# Minibinder variants against the kringle domain of hepatocyte growth factor-like protein

The target is the kringle domain of mouse hepatocyte growth factor-like protein.

Target sequence: CIMDNGVSYRGTVARTAGGLPCQAWSRRFPNDHKYTPTPKNGLEENFCRNPDGDPRGPWCYTTNRSVRFQSCGIKTC

Starting binder sequence: SLNDRESKKLMKKLKKVIKKLRKYHAQNRKRPTSKVKRKIDKTKAIGKKLKKKLMKLKAQGVNARNRKMITILIIAFTDLLKI

Co-folded model of the target and the binder:
């Protein structure tokens, strides 16, 4: 149980709650964005993360242009 | 409580940040300019500071109504960060 809305989550879930595959944080296609993976920020691969403190928990940009981002359904406290 | 009073104050400020971000993003969609993009970045920075303070107050304890309202406003703000 993670009390920080999943901000510290570093697992390997790479699909949204709706079943959509996550776009890699290093990629800006199909969904453009301004996040940049760094050694410290945990934006690894295409794993669900919470860099902005979203109260809904870890999320990702999706590989579907019609669904820009979506929560990953990872339970938090 | 003091946390509830401070939370209401900060929520008013975050509501204004959200309104400004919505307006600036609409302007940027219509005609992207470096000036509008700079206004967006500055307004996001203000909102991030407010979010941090509200998260701390929520964790310290606020009444149920304020806890719910803080969450609603932070969700609206973080959606705007994802654009």
């Amino acid at each position: 149980c993670i009390m920080d809305n999943g901000v510290s989550y570093r697992g390997t879930v790479a699909r949204t709650a709706g079943g959509l595959p996550c776009q890699a944080w290093s990629r800006r296609f199909p969904n453009d964005h301004k996040y940049t993976p760094t050694p410290k920020n945990g934006l690894e691969e295409n794993f669900c993360r919470n860099p902005d403190g979203d109260p809904r928990g870890p999320w990702c940009y999706t590989t579907n242009r019609s669904v820009r981002f979506q929560s990953c359904g990872i339970k938090t406290c | 409580s003091l946390n509830d009073r401070e939370s209401k104050k900060l929520m008013k400020k975050l509501k204004k940040v959200i309104k400004k971000l919505r307006k600036y993003h609409a302007q940027n969609r219509k005609r992207p300019t470096s000036k509008v993009k700079r206004k967006i970045d500055k307004t996001k920075a203000i909102g991030k500071k407010l979010k941090k303070k509200l998260m701390k107050l929520k964790a310290q304890g606020v009444n149920a109504r304020n806890r719910k309202m803080i969450t609603i406003l932070i969700i609206a703000f973080t959606d705007l960060l994802k654009i």

All structures and binding outcomes here are computed, and none has been measured.

## Helix 2 and the target's Asp52–Gly53 backbone

The first mutant carries p.Lys51Arg in the binder's helix 2, where the lysine only grazes the target's Asp52 and Gly53. Predicted affinity is essentially unaltered, so the starting design remains the reference, the best design so far. Arg51 hydrogen bonds to the backbone of both residues and rests against Gly53. The binder's Met55 also gains contact with target Pro55, and its Leu81 a backbone hydrogen bond to target Lys34. However, binder Ile75 leaves Pro55 and binder Thr78 leaves Asp52, so gains and losses may cancel.

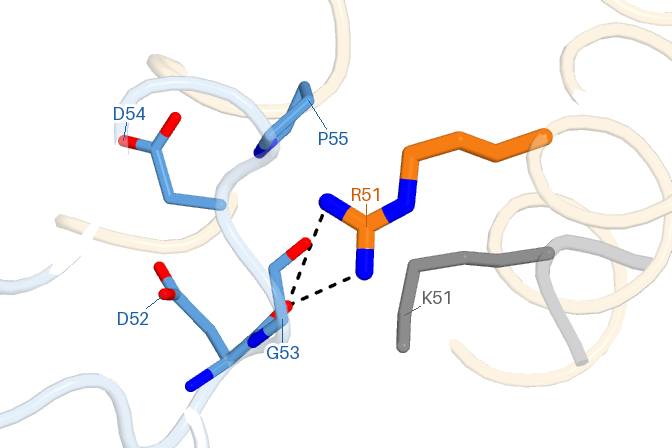
The p.Lys51Arg site beside target Asp52, Gly53, Asp54 and Pro55, with the old side chain gray, the new one orange and target residues blue. The close-ups each come from a single predicted structure, whose polar contacts are dashed; the description keeps to bonds found in a majority of the models.

The next mutant replaces the same loosely engaged lysine by p.Lys51His. With this substitution, predicted binding goes up, and the mutant becomes the reference. His51 lies against target Gly53, and the other contacts hold. Glycine leaves its backbone exposed, and a compact ring can plausibly cover it without displacing helix 3.

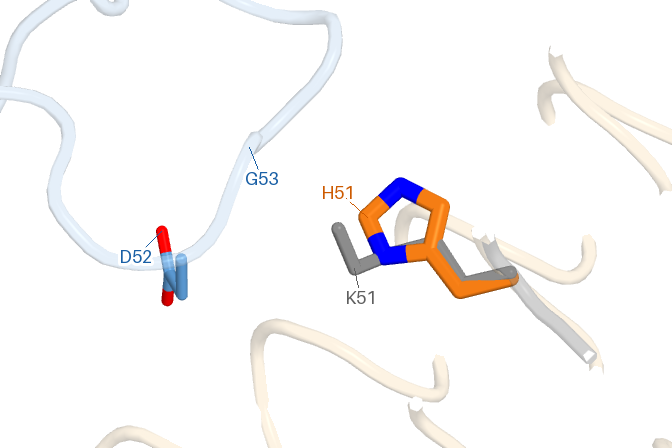
The p.Lys51His site with target Asp52 and Gly53.

## Helix 3 and the C-terminus

Three substitutions come together in p.Ser34Ala, p.Ile74Val and p.Ile75Asn. Ser34, in helix 2, has no stable contact with the target. Both isoleucines, in helix 3, sit on target Pro55, and Ile75 also meets target Arg56. For predicted binding, the combination is very harmful, and it is dropped. Val74 still reaches Pro55, but Asn75 keeps only Arg56, while binder His51 and Thr78 lose target Gly53 and Asp52, respectively. Less hydrophobic cover over the proline is a reasonable explanation, though no substitution is isolated.

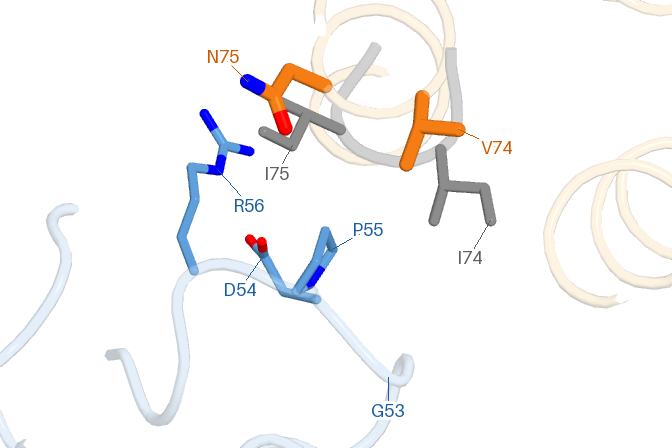
The p.Ile75Asn and p.Ile74Val sites with target Gly53, Asp54, Pro55 and Arg56.

Another mutant combines p.Ser34Lys, p.Ala59Ile, p.Ile74Val and p.Ile83Gln. Ser34 and Ala59, in helix 2, make no lasting target contact. Ile74 touches target Pro55, and the terminal Ile83 makes a backbone hydrogen bond to target Arg68. This set weakens predicted binding and is not kept. Val74 and Gln83 preserve their predecessors' contacts, but binder Lys82 no longer lies against target Tyr61. That loss may matter, although it cannot be traced to one substitution.

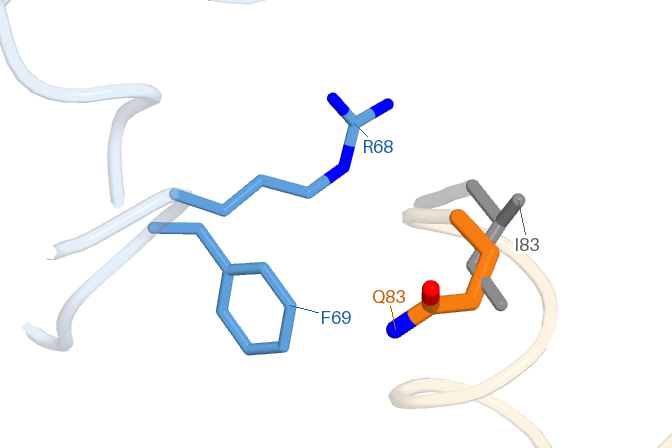
The p.Ile83Gln site with target Arg68 and Phe69.

In helix 3, p.Asp79Glu lengthens an acid that forms a salt bridge with target Arg56, touches target Phe69 and sits near the like charge of target Asp54. Predicted affinity is compromised, so Asp79 stays. Glu79 retains the salt bridge and the Phe69 contact, leans on Arg56 and escapes Asp54, so the contacts do not explain the result. The more flexible side chain may simply cost more to hold in place.

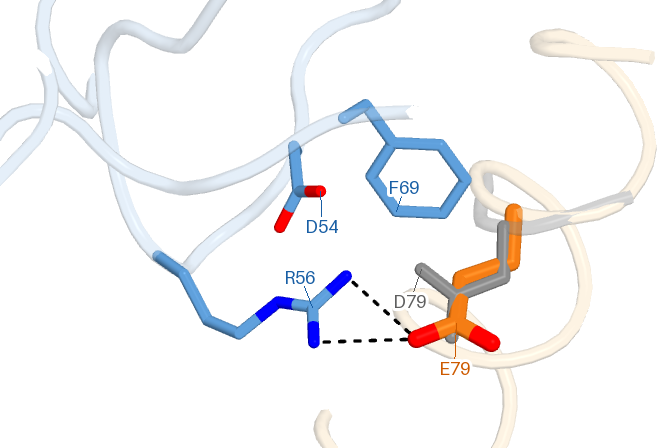
The p.Asp79Glu site with target Asp54, Arg56 and Phe69.

Next come p.Ile75Gln, p.Lys82Ile and p.Ile83Glu. Ile75 contacts target Pro55 and Arg56, and Ile83 bonds to target Arg68. Lys82, at the end of helix 3, forms salt bridges with the target's Asp52 and Asp54, close to its positively charged Arg56. It also lies against the target's Trp59, Tyr61 and Phe69 and makes backbone hydrogen bonds to Tyr61 and Arg68. If these substitutions are applied, predicted binding falls steeply, and the reference stands. The mutant cannot be placed reliably on the target. Lys82 is the likeliest loss, since aromatic walls with acids at one end suit a long chain with a positive tip, and isoleucine has neither the reach nor the charge.

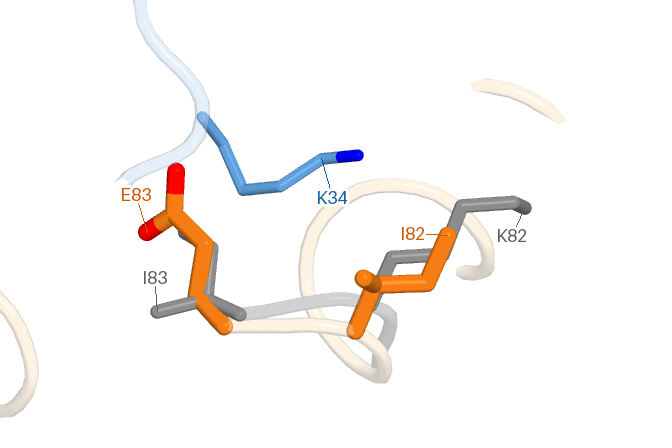
The p.Lys82Ile and p.Ile83Glu sites with target Lys34, the old binder superimposed on the new pose.

The set p.Ile75Tyr, p.Asp79Gln, p.Lys82Arg and p.Ile83Thr alters those same three contact residues, along with the acid paired with target Arg56. For modelled binding, it is severely harmful and is discarded. Again no dependable binding geometry emerges. A positive charge at binder position 82 is evidently not enough in this company. Arginine's broad head may fit the pocket poorly, but the neutralized Asp79 or the bulky Tyr75 could also be responsible.

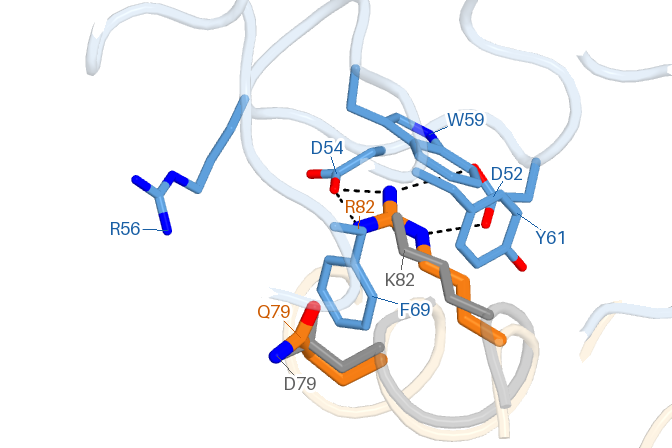
The p.Lys82Arg and p.Asp79Gln sites with target Asp52, Asp54, Arg56, Trp59, Tyr61 and Phe69.

## Helices 2 and 3 around the target's Pro55

This mutant joins p.His25Phe and p.Met55Gln to p.Ile74Val and p.Ile75Asn. His25, in helix 1, has no persistent target contact, Met55 in helix 2 just brushes target Asn5, and the isoleucines cover target Pro55. The combination greatly weakens predicted binding and is set aside. Gln55 only skims Pro55, Val74 stays on it, and Asn75 touches just target Arg56. Binder His51 and Thr78 again lose target Gly53 and Asp52. Two mutants sharing Val74 and Asn75 now show the same losses, which suggests that the pair is poorly tolerated in this reference.

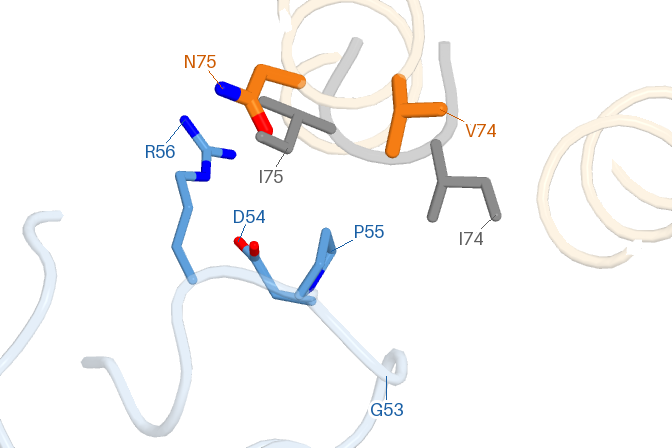
The p.Ile75Asn and p.Ile74Val sites beside target Gly53, Asp54, Pro55 and Arg56.

The following mutant carries p.Lys8Arg, p.Lys44Glu and p.His51Arg. Neither Lys8 in helix 1 nor Lys44 in helix 2 engages the target consistently, while His51 rests on target Gly53. Predicted affinity is slightly improved, and all three substitutions pass into the new reference. Arg8 remains unengaged, Glu44 forms a salt bridge with target Lys34, and Arg51 hydrogen bonds to the backbone of target Asp52 and Gly53. The earlier arginine rearrangement returns: binder Met55 replaces Ile75 on target Pro55, binder Leu81 bonds to target Lys34, and binder Thr78 leaves Asp52. Since Arg51 alone is about neutral against the start, the gain probably involves its companions, with the charge reversal at position 44 the more plausible contributor.

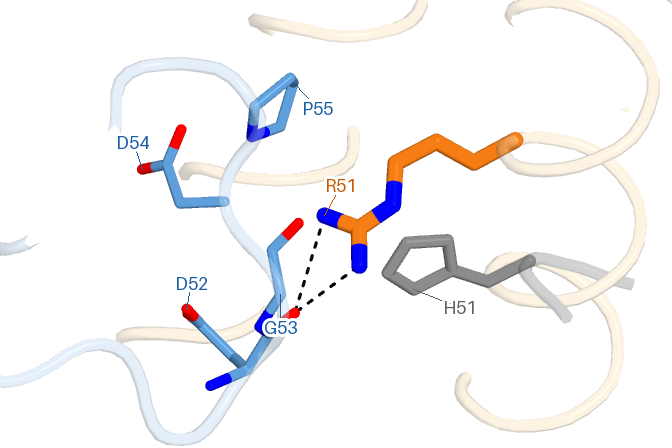
The p.His51Arg site with target Asp52, Gly53, Asp54 and Pro55.

On this reference, p.Ile83Gln alone changes the terminal residue that bonds to target Arg68. When it is applied, predicted binding stays about flat, and the reference is retained. Gln83 makes the same backbone hydrogen bond, which probably depends little on the side chain. Binder Arg51 loses its bond to target Gly53, and binder Leu81 its bond to target Lys34, at no evident cost.

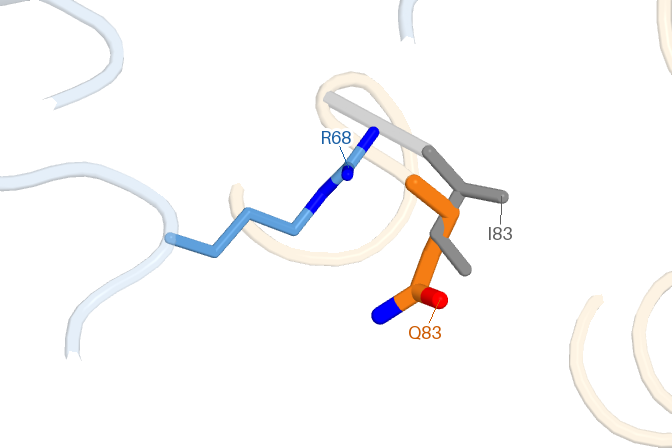
The p.Ile83Gln site with target Arg68.

Now p.Lys52Ala accompanies p.Ile74Val, p.Ile75Asn and p.Ile83Gln. The binder's Lys52, in helix 2, has no regular target partner, while Ile74, Ile75 and Ile83 contact the target's Pro55, Arg56 and Arg68, respectively. For predicted binding, the combination is beneficial, and it becomes the reference. Ala52 makes no stable contact and the other three keep their partners, so the contacts do not account for the gain. They do suggest why Val74 and Asn75 are now tolerated. With binder Met55 on Pro55 and Ile75 already off it, a polar residue at position 75 no longer uncovers the proline.

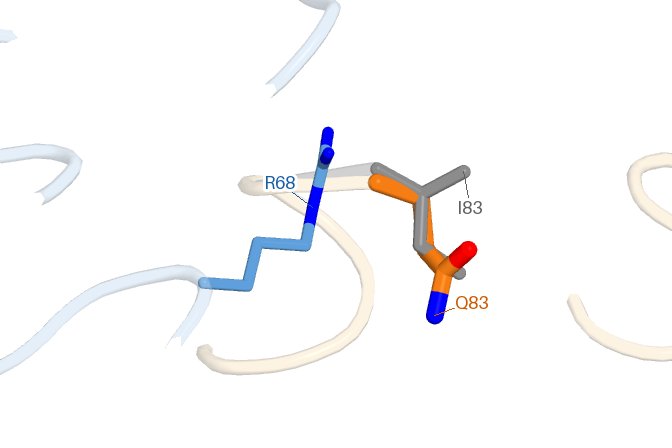
The p.Ile83Gln site in this combination, beside target Arg68.

## The aromatic pocket and its acidic rim

The single substitution p.Lys82Val replaces the lysine that pairs with target Asp52 and Asp54 and lies among target Trp59, Tyr61 and Phe69. It drastically weakens predicted binding, and Lys82 is kept. The mutant has no trustworthy placement on the target. Here the effect belongs to position 82 alone, presumably because a short, neutral, branched side chain can neither span the pocket nor satisfy its acids.

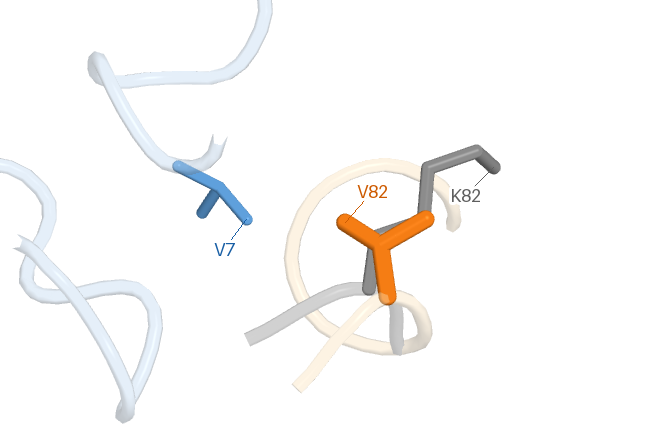
The p.Lys82Val site with target Val7, the old binder overlaid on the new pose.

With p.Asn75Arg, p.Lys82Ile and p.Gln83Asp, the pocket lysine changes together with the residues touching target Arg56 and Arg68. Predicted affinity is badly compromised, and the reference is unchanged. The complex is too uncertain for new contacts to be read. Given the valine result, losing Lys82 is probably sufficient, although an arginine facing target Arg56 could add repulsion.

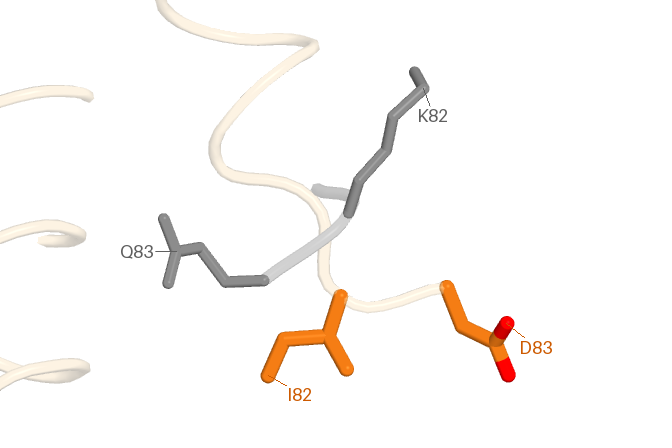
The p.Lys82Ile and p.Gln83Asp sites, with the old binder superimposed on the new pose and no target residue near enough to draw.

Another set comprises p.Ala26Lys, p.Met55Gln and p.Thr78Asn. Ala26, in helix 1, has no settled target contact, Met55 lies on target Pro55, and Thr78 in helix 3 lies against target Asp54. If these substitutions are made, predicted binding goes down, so none is carried forward. Gln55 still touches Pro55, and Asn78 adds a hydrogen bond to Asp54. Binder Asp41 gains a salt bridge with target Lys34 and binder Asn75 a backbone hydrogen bond to target Arg56, but binder Arg51 comes off Pro55. The extra polar contacts may fail to repay poorer nonpolar packing around the proline.

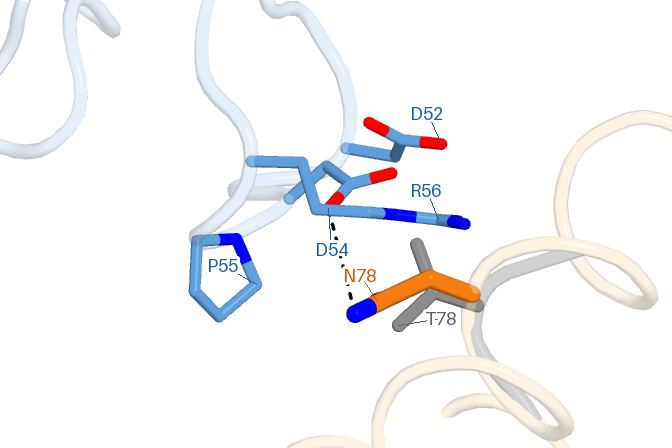
The p.Thr78Asn site with target Asp52, Asp54, Pro55 and Arg56.

## The periphery on helices 1 and 2

The substitutions p.Asn28Asp in helix 1 and p.Asp41Glu, p.Ile46Leu and p.Lys56Glu in helix 2 all replace residues without a steady target partner. Together they have no appreciable effect on predicted binding, and the reference stays. The new residues are equally unengaged, which probably explains why the added negative charge matters so little.

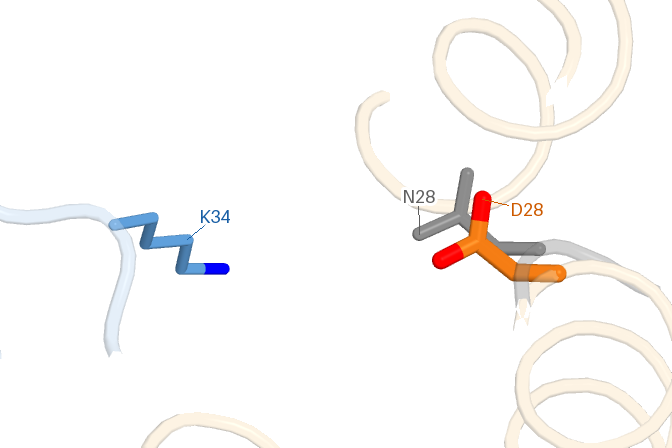
The p.Asn28Asp site with target Lys34.

## The whole interface

The best design overall carries p.Lys8Arg, p.Lys44Glu, p.Lys51Arg, p.Lys52Ala, p.Ile74Val, p.Ile75Asn and p.Ile83Gln. It is predicted to bind far better than the start, and its interface is modelled with confidence.

Final binder sequence: SLNDRESRKLMKKLKKVIKKLRKYHAQNRKRPTSKVKRKIDKTEAIGKKLRAKLMKLKAQGVNARNRKMITILVNAFTDLLKQ

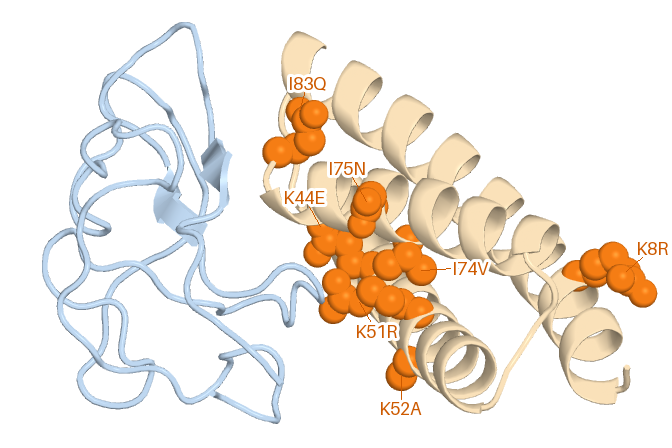
The final complex, with the target pale blue, the binder pale orange and side chains that differ from the start as orange spheres.

Above all, the predictions favor lysine at binder position 82, with its chain among the target's Trp59, Tyr61 and Phe69 and its charge paired with the target's Asp52 and Asp54. Every mutant lacking it fares far worse. Nearby, they prefer aspartate to glutamate at binder position 79, opposite target Arg56. Position 83 holds target Arg68 through a backbone hydrogen bond and accepts isoleucine or glutamine.

They also appear to favor nonpolar cover on target Pro55, supplied either by binder Ile74 and Ile75 in the His51 design or by Met55 and Val74 in the final Arg51 design. At binder position 51, histidine is the better single substitution against target Gly53, while arginine does well in combination. An acid at binder position 44 may help near target Lys34, although that salt bridge is not among the final design's steady contacts.

The predictions argue against replacing Lys82, lengthening Asp79, or introducing Val74 with Asn75 while Ile75 still covers the proline. More tentatively, they disfavor exchanging binder Met55 and Thr78 together for amides, even though that mutant gains hydrogen bonds.